Engineer: The target is a lipoprotein, possibly just one domain of it: MNLGHLKIAFSLFAVALLSGCVTPPTVDYSAFKESKPRSILVLPPVNESPDVKATYSTFSQVTYPLAESGYYVLPVALVDETFRNNGLTNANDIQATSPAKLREIFGADAAMYITVKQYGTSYVVISSQTVVTVTAKLVDLRTGTALWTGTASASSEEGGNNSGGGLVGMLITAAVKQIINSSTDAGHPIAGIASNRLLSAGRPAGILYGPRSPKYGTD

The starting design is this minibinder: SYEERNIQAVKDDLKIIERWLKEGKKERAIDYMKDRLEDFKKSGNKKLLKIFEEFADKLIKKYLQ

The two are predicted to dock like this:
């Protein structure tokens, strides 16, 4: 290869490397953008943790991030009551209900299926922390099509516990500790942080903004 | 209990409305409150409707008077 061809090949390789250095999002939102759900039915979370409080502690935290993201979220109290009146009080059984049946009962555009993977104390060498890990799947109830999946975690040791971490870390830690001091469930405020991370629009690989958001259509 | 959980869920909804009112998002808060009121009316659950109406009226008096 002569010197001129090497320079051209080197330049083409450098351009390819620059293009390759931009990491595009791996999430395919085409189904989500076609679905355009306006309302979301959140189902009581399936609990894979040993803490019996995890389902309803987490369930109480999901409405705000979704509503703030621009969705109409069906009232948690009425959803819970409706399943109970139909003899469904176990989250595994509730989440086994077909999309068509959920649409018939609730009239929602989409349903959010949540699993609590971790809820409680984790002992890491010389310390303990409260950890909540949640996953979610959003399904179009009109078509049965999966629209989005996500995973998020939060811990009591984040950003402010002896870290010297910036102002944001200190504020989160102080707020969490104030809530824990006033609560009988140390996992509940951590579930709130995890739920906000899982369900807030405007995050990489996150849920899209809904039609009630002033940012609708920007992602 | 089941009853306590559902009452708390109604209170949590009202905290969302209150947060938007504090942030000056009046139209968004009113629209959400109206949708919730319609949902509780359609449900036929007079107890939850009454709880929602009582707390919602307090928010209206505090932020929208």
């Amino acid at each position: 290869m002569n010197l001129g061809h090497l320079k051209i090949a080197f330049s083409l390789f450098a351009v390819a490397l620059l293009s390759g250095c931009v990491t595009p999002p791996t999430v395919d939102y085409s189904a989500f953008k076609e679905s355009k759900p306006r309302s979301i039915l959140v189902l009581p979370p399936v609990n894979e943790s040993p803490d019996v409080k995890a389902t309803y502690s987490t369930f109480s935290q999901v409405t705000y991030p979704l509503a703030e993201s621009g969705y109409y979220v069906l009232p948690v109290a009425l959803v819970d009551e409706t399943f109970r009146n139909n003899g469904l009080t176990n989250a595994n059984d509730i989440q086994a209900t077909s999309p068509a049946k959920l649409r018939e009962i609730f009239g929602a555009d989409a349903a959010m299926y949540i699993t609590v993977k971790q809820y409680g104390t984790s002992y890491v060498v010389i310390s303990s922390q409260t950890v909540v890990t949640v996953t979610a799947k959003l399904v179009d109830l009109r078509t049965g099509t999966a629209l989005w999946t996500g995973t998020a975690s939060a811990s009591s040791e984040e950003g402010g516990n002896n870290s010297g971490g910036g102002l944001v870390g200190m504020l989160i830690t102080a707020a969490v500790k104030q809530i824990i001091n006033s609560s009988t469930d140390a996992g509940h405020p951590i579930a709130g942080i995890a739920s906000n991370r899982l369900l807030s629009a405007g995050r990489p690989a996150g849920i899209l903004y809904g039609p009630r958001s002033p940012k609708y259509g920007t992602d | 209990s089941y009853e306590e959980r559902n009452i708390q869920a109604v209170k949590d909804d009202l905290k969302i409305i209150e947060r938007w009112l504090k942030e000056g998002k009046k139209e968004r808060a009113i629209d959400y409150m109206k949708d919730r009121l319609e949902d509780f009316k359609k449900s036929g659950n007079k107890k939850l409707l009454k709880i929602f109406e009582e707390f919602a009226d307090k928010l209206i008096k505090k932020y929208l008077q």

How does it sit?

Analyst: Its first two helices lie against the target. On helix 1, binder Y2, R5, N6 and A9 meet the target around Y56 and A77 to R84, while I16, R19 and W20 cover target T63 to E68. Helix 2 runs past target Y72, P75 and L78. All structures and binding effects here are computed, not measured, and may be mistaken.

Engineer: What does R5->W do to binding?

Analyst: It strengthens predicted binding. The helix 1 arginine touches target Y56 and forms a salt bridge with D80, but sits near the target's positive R84. Tryptophan rests against target Y56, F59, S60, V76 and D80 and hydrogen-bonds to the Y56 backbone. Covering this partly hydrophobic patch and removing the repulsion probably outweigh the lost salt bridge. W5 carries forward.

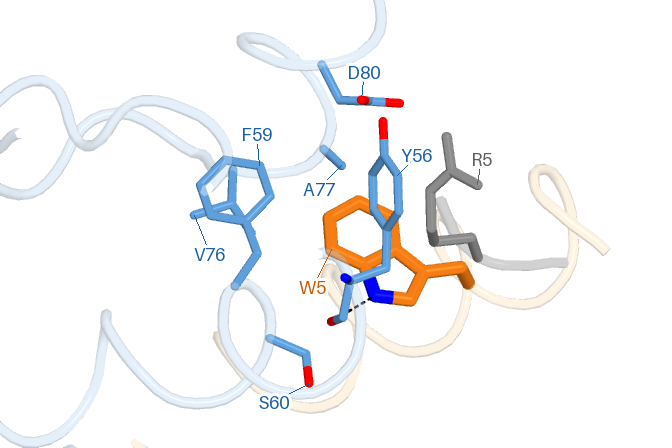
R5->W beside target Y56, F59, V76 and D80, with the old side chain gray, the new one orange and target residues blue. These views use one predicted model apiece and draw its polar contacts as dashes; some don't hold up in repeat predictions, and the text doesn't count them.

Engineer: How would binding shift with Y2->N?

Analyst: It would likely weaken sharply. In the best design so far, this tyrosine at the start of helix 1 leans on target Y56 and R84. With asparagine, the binder's placement is too uncertain to read contacts. The small amide may be unable to replace the ring's surface. Y2 stays.

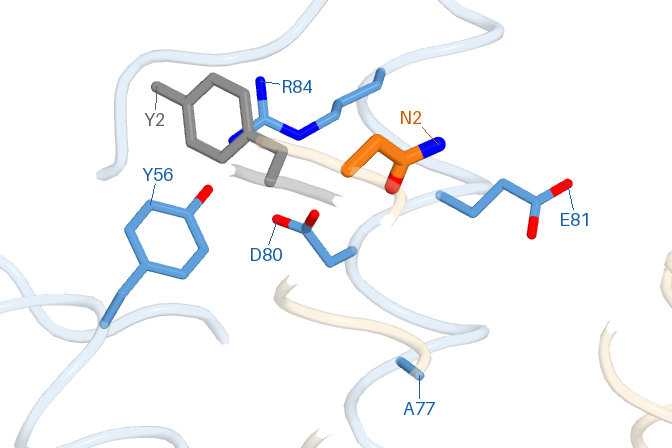
Y2->N laid onto the earlier design's pose, near target Y56, D80, E81 and R84.

Engineer: Is the L48->K mutant better, worse or a tie?

Analyst: A predicted tie. The helix 3 leucine only grazes target A77, L78 and E81. Lysine lies against L78 and forms a salt bridge with E81, but an exposed ion pair competes with water and may add little. L48 stays.

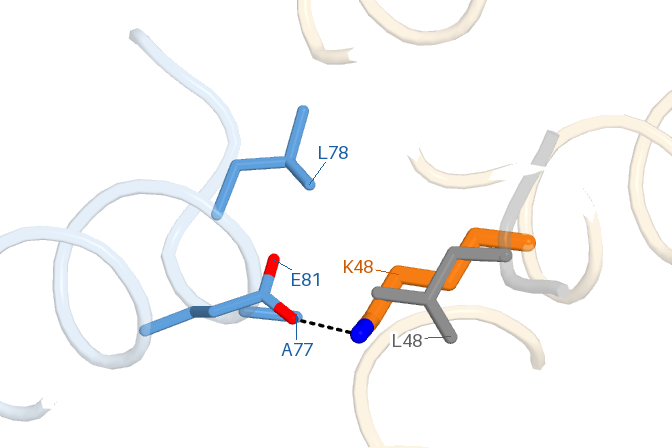
L48->K beside target A77, L78 and E81.

Engineer: Is R19->A a neutral change?

Analyst: No, it's predicted to be detrimental. The helix 1 arginine lies along target Y64 and hydrogen-bonds to it. Alanine loses both interactions and touches target A175 instead, which suggests that reaching Y64 from here matters. R19 stays.

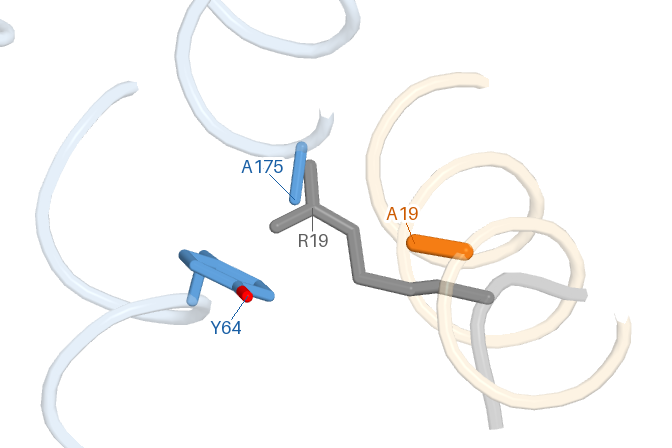
R19->A with target Y64 and A175.

Engineer: What does R36->L do to binding?

Analyst: It improves binding in the prediction. On helix 2, arginine hydrogen-bonds to target Y72 and the V73 backbone and touches P75. Leucine gives up those bonds and nestles against Y72 and P75, while binder F40 also gains contact with P75. These rings plausibly prefer a hydrophobic neighbor to a charge that is costly to bury. The best design so far now carries R5->W/R36->L.

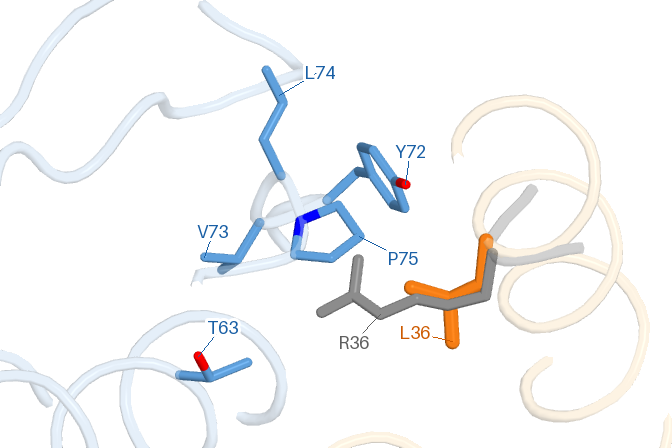
R36->L among target Y72, V73, L74 and P75.

Engineer: How would binding respond to W20->N?

Analyst: It would probably fall a long way. The helix 1 tryptophan covers target A67 and hydrogen-bonds to E68, whereas asparagine only brushes E68. It can donate a hydrogen bond too, but seems to lack the reach and broad nonpolar face needed here. W20 stays.

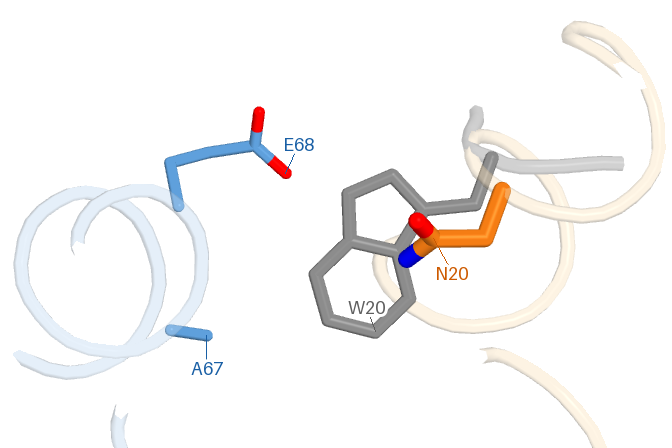
W20->N beside target A67 and E68.

Engineer: How would you tag R19->K: better, worse or tie?

Analyst: Tie, as modelled. Lysine loses arginine's hydrogen bond to target Y64, but still lies against the ring and adds a salt bridge with target E68. Taken with the alanine mutant, this suggests a long, positive side chain matters more than that particular bond. R19 remains.

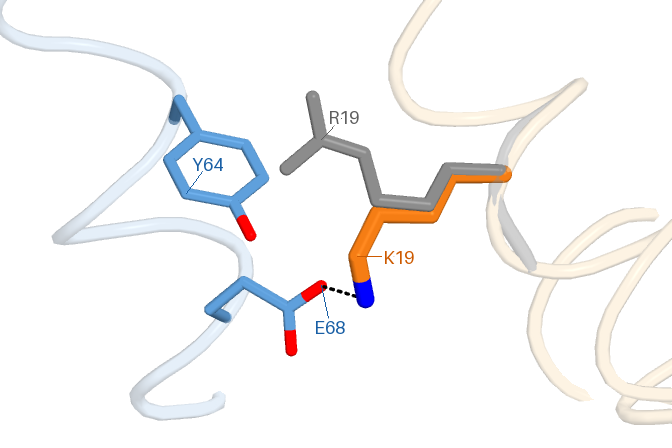
R19->K beside target Y64 and E68.

Engineer: Is R28->Q neutral for binding?

Analyst: Yes, it's predicted to be neutral. The helix 2 arginine hydrogen-bonds to the backbone of target A67 and E68, while glutamine makes no lasting contact. Those bonds apparently contribute little, perhaps because water can replace them. The change isn't kept.

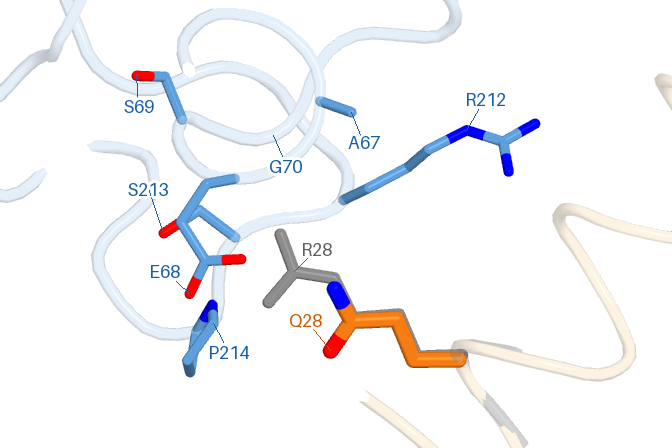
R28->Q near target A67 to G70 and R212 to P214.

Engineer: And what does R28->K do?

Analyst: Nothing notable; computed binding holds steady. Lysine keeps the charge but also loses the backbone bonds, and only skims target R212. The position looks tolerant, with or without a charge. R28 remains.

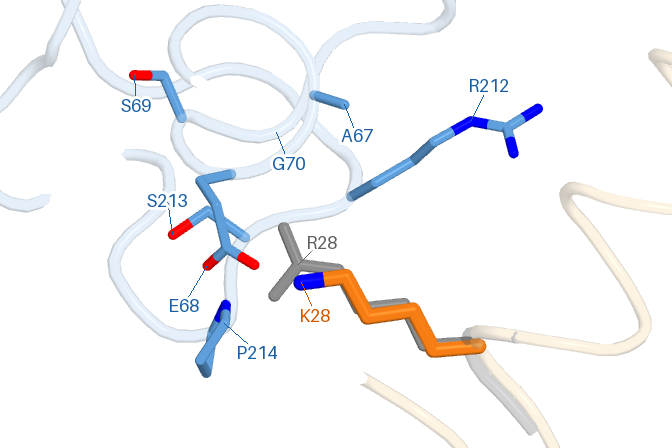
R28->K near target A67 to G70 and R212 to P214.

Engineer: How would binding shift if the binder took on D35->N?

Analyst: It would probably not shift. Both side chains sit against target Y72 from helix 2, and the backbone hydrogen bond to Y72 persists. Aspartate's salt bridge with target R212 disappears, but binder D31 picks one up, which may compensate. D35 stays.

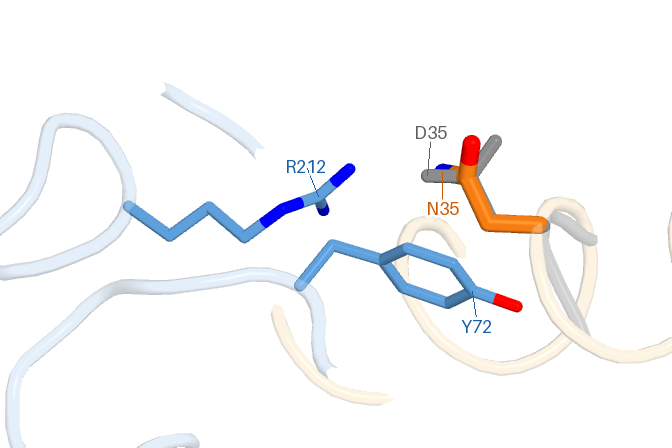
D35->N beside target Y72 and R212.

Engineer: Better, worse or tie for Y2->F?

Analyst: Predicted to be far worse. In the best design so far, the tyrosine rests on target D80 and R84. With phenylalanine, the binder shifts and this residue has no stable contact. Only the hydroxyl is removed, so with the asparagine result, both ring and polar tip seem to matter. Y2 shows no hydrogen bond to the target in the best design so far, though, so the contacts don't fully explain it. Y2 stays.

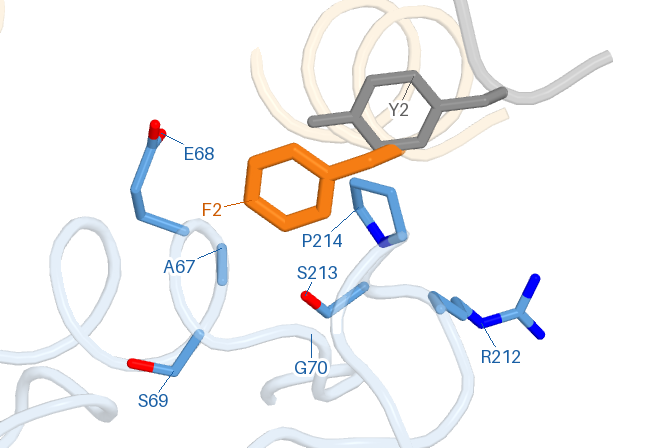
Y2->F with the old binder laid onto the new pose, showing target A67 to G70 and R212 to P214.

Engineer: Is I16->A a neutral change?

Analyst: Yes, neutral in the prediction. The helix 1 isoleucine touches target T63 and Y64, and alanine retains only Y64. Small contact changes elsewhere, such as binder D13 meeting target P75, may offset the loss, or the bulk may simply be unnecessary. I16 remains.

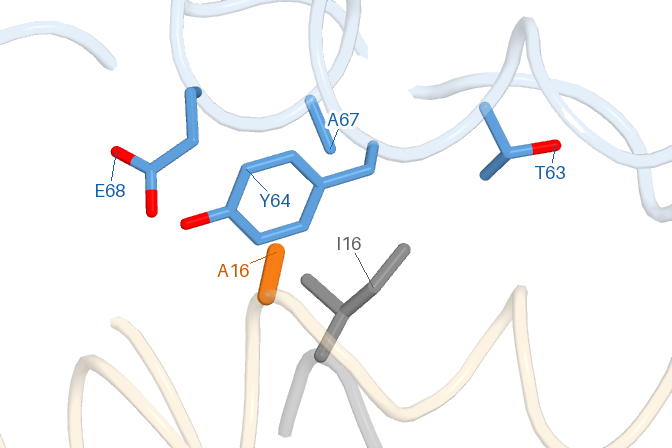
I16->A near target T63, Y64, A67 and E68.

Engineer: What does N45->S do to binding?

Analyst: Predicted binding is about the same. In the loop after helix 2, asparagine touches target E81 and hydrogen-bonds to it. Serine keeps the bond with less surface contact, while binder L48 settles against target A77, L78 and E81. A small donor appears sufficient. N45 stays.

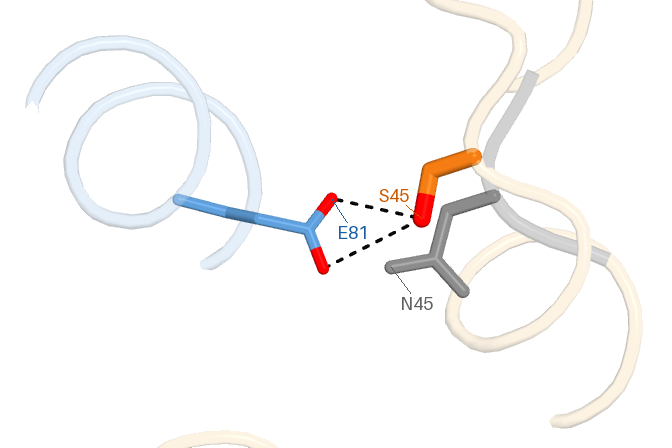
N45->S beside target E81.

Engineer: How would binding shift with D39->I?

Analyst: It would likely weaken greatly. The helix 2 aspartate hydrogen-bonds to target Y72 and lies against Y72 and P75. Isoleucine touches P75 and L78 but loses Y72, and binder N45 lets go of target E81. Unlike position 36, this spot seems to need a polar partner for the tyrosine. D39 stays.

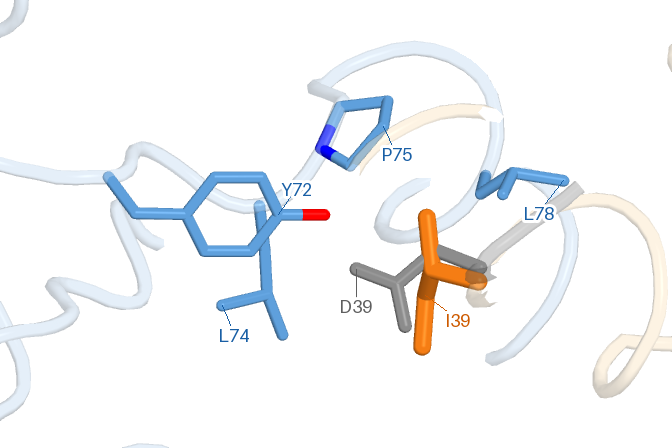
D39->I among target Y72, L74, P75 and L78.

Engineer: Which tag does D12->E get: better, worse or tie?

Analyst: Much worse, by prediction. The helix 1 aspartate makes only glancing contact with target S60. With glutamate, this residue has no lasting partner, the binder shifts, and binder N45 loses target E81. The longer side chain may not fit the original arrangement, but the contacts don't explain so large an effect. D12 stays.

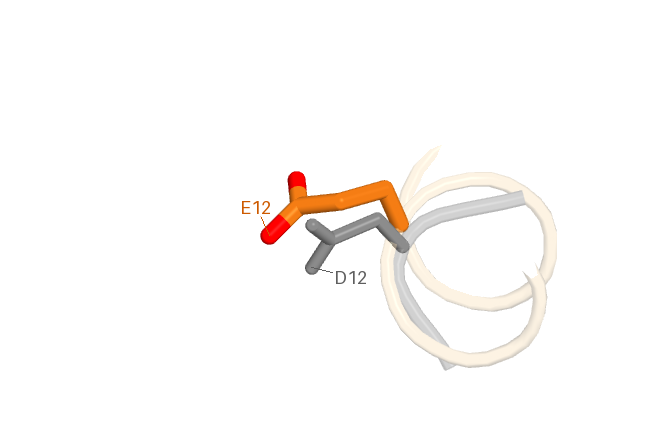
D12->E with the old binder laid onto the new pose and no target residue close enough to draw.

Engineer: Is N6->L neutral as far as binding goes?

Analyst: Yes, it's expected to be neutral. The helix 1 asparagine touches target A77. Leucine reaches both A77 and E81, but binder A9 loses A77, so contact may be more redistributed than gained. N6 remains.

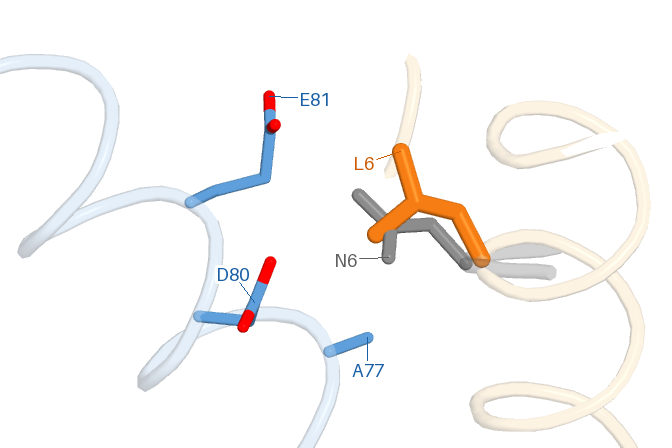
N6->L near target A77, D80 and E81.

Engineer: Which design is best overall?

Analyst: The R5->W/R36->L design, which has a confidently modelled interface and is predicted to bind far better than the start: SYEEWNIQAVKDDLKIIERWLKEGKKERAIDYMKDLLEDFKKSGNKKLLKIFEEFADKLIKKYLQ

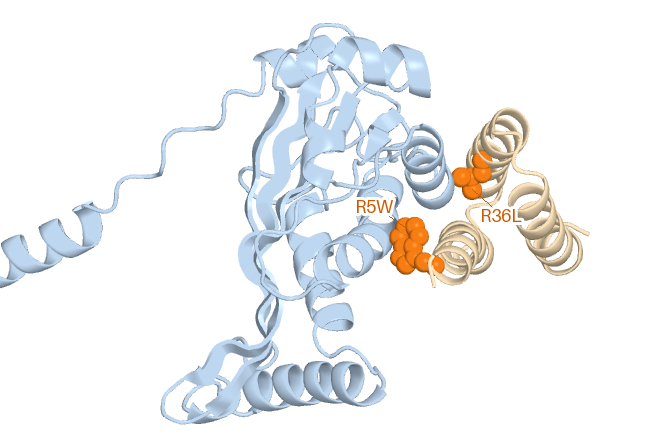
The whole final complex, with the target pale blue, the binder pale orange, and the changed side chains W5 and L36 as orange spheres.

Engineer: What does this target want from a binder?

Analyst: The predictions favor hydrophobic side chains in place of arginine at two binder positions: tryptophan at 5, against target Y56, F59 and V76, and leucine at 36, against target Y72 and P75. They also favor keeping binder Y2 by target D80 and R84, W20 over target A67 and E68, D39 bonded to target Y72, and a long, positive side chain at 19 along target Y64.

Binder positions 6, 16, 28, 35, 45 and 48 tolerate the changes tried without a predicted gain, so an extra contact or salt bridge is no guarantee. The predictions argue against shrinking binder R19 or W20 to a small residue, or making D39 hydrophobic. They also warn against two changes that look conservative, Y2->F and D12->E, since each shifts the modelled binder and sharply weakens predicted binding.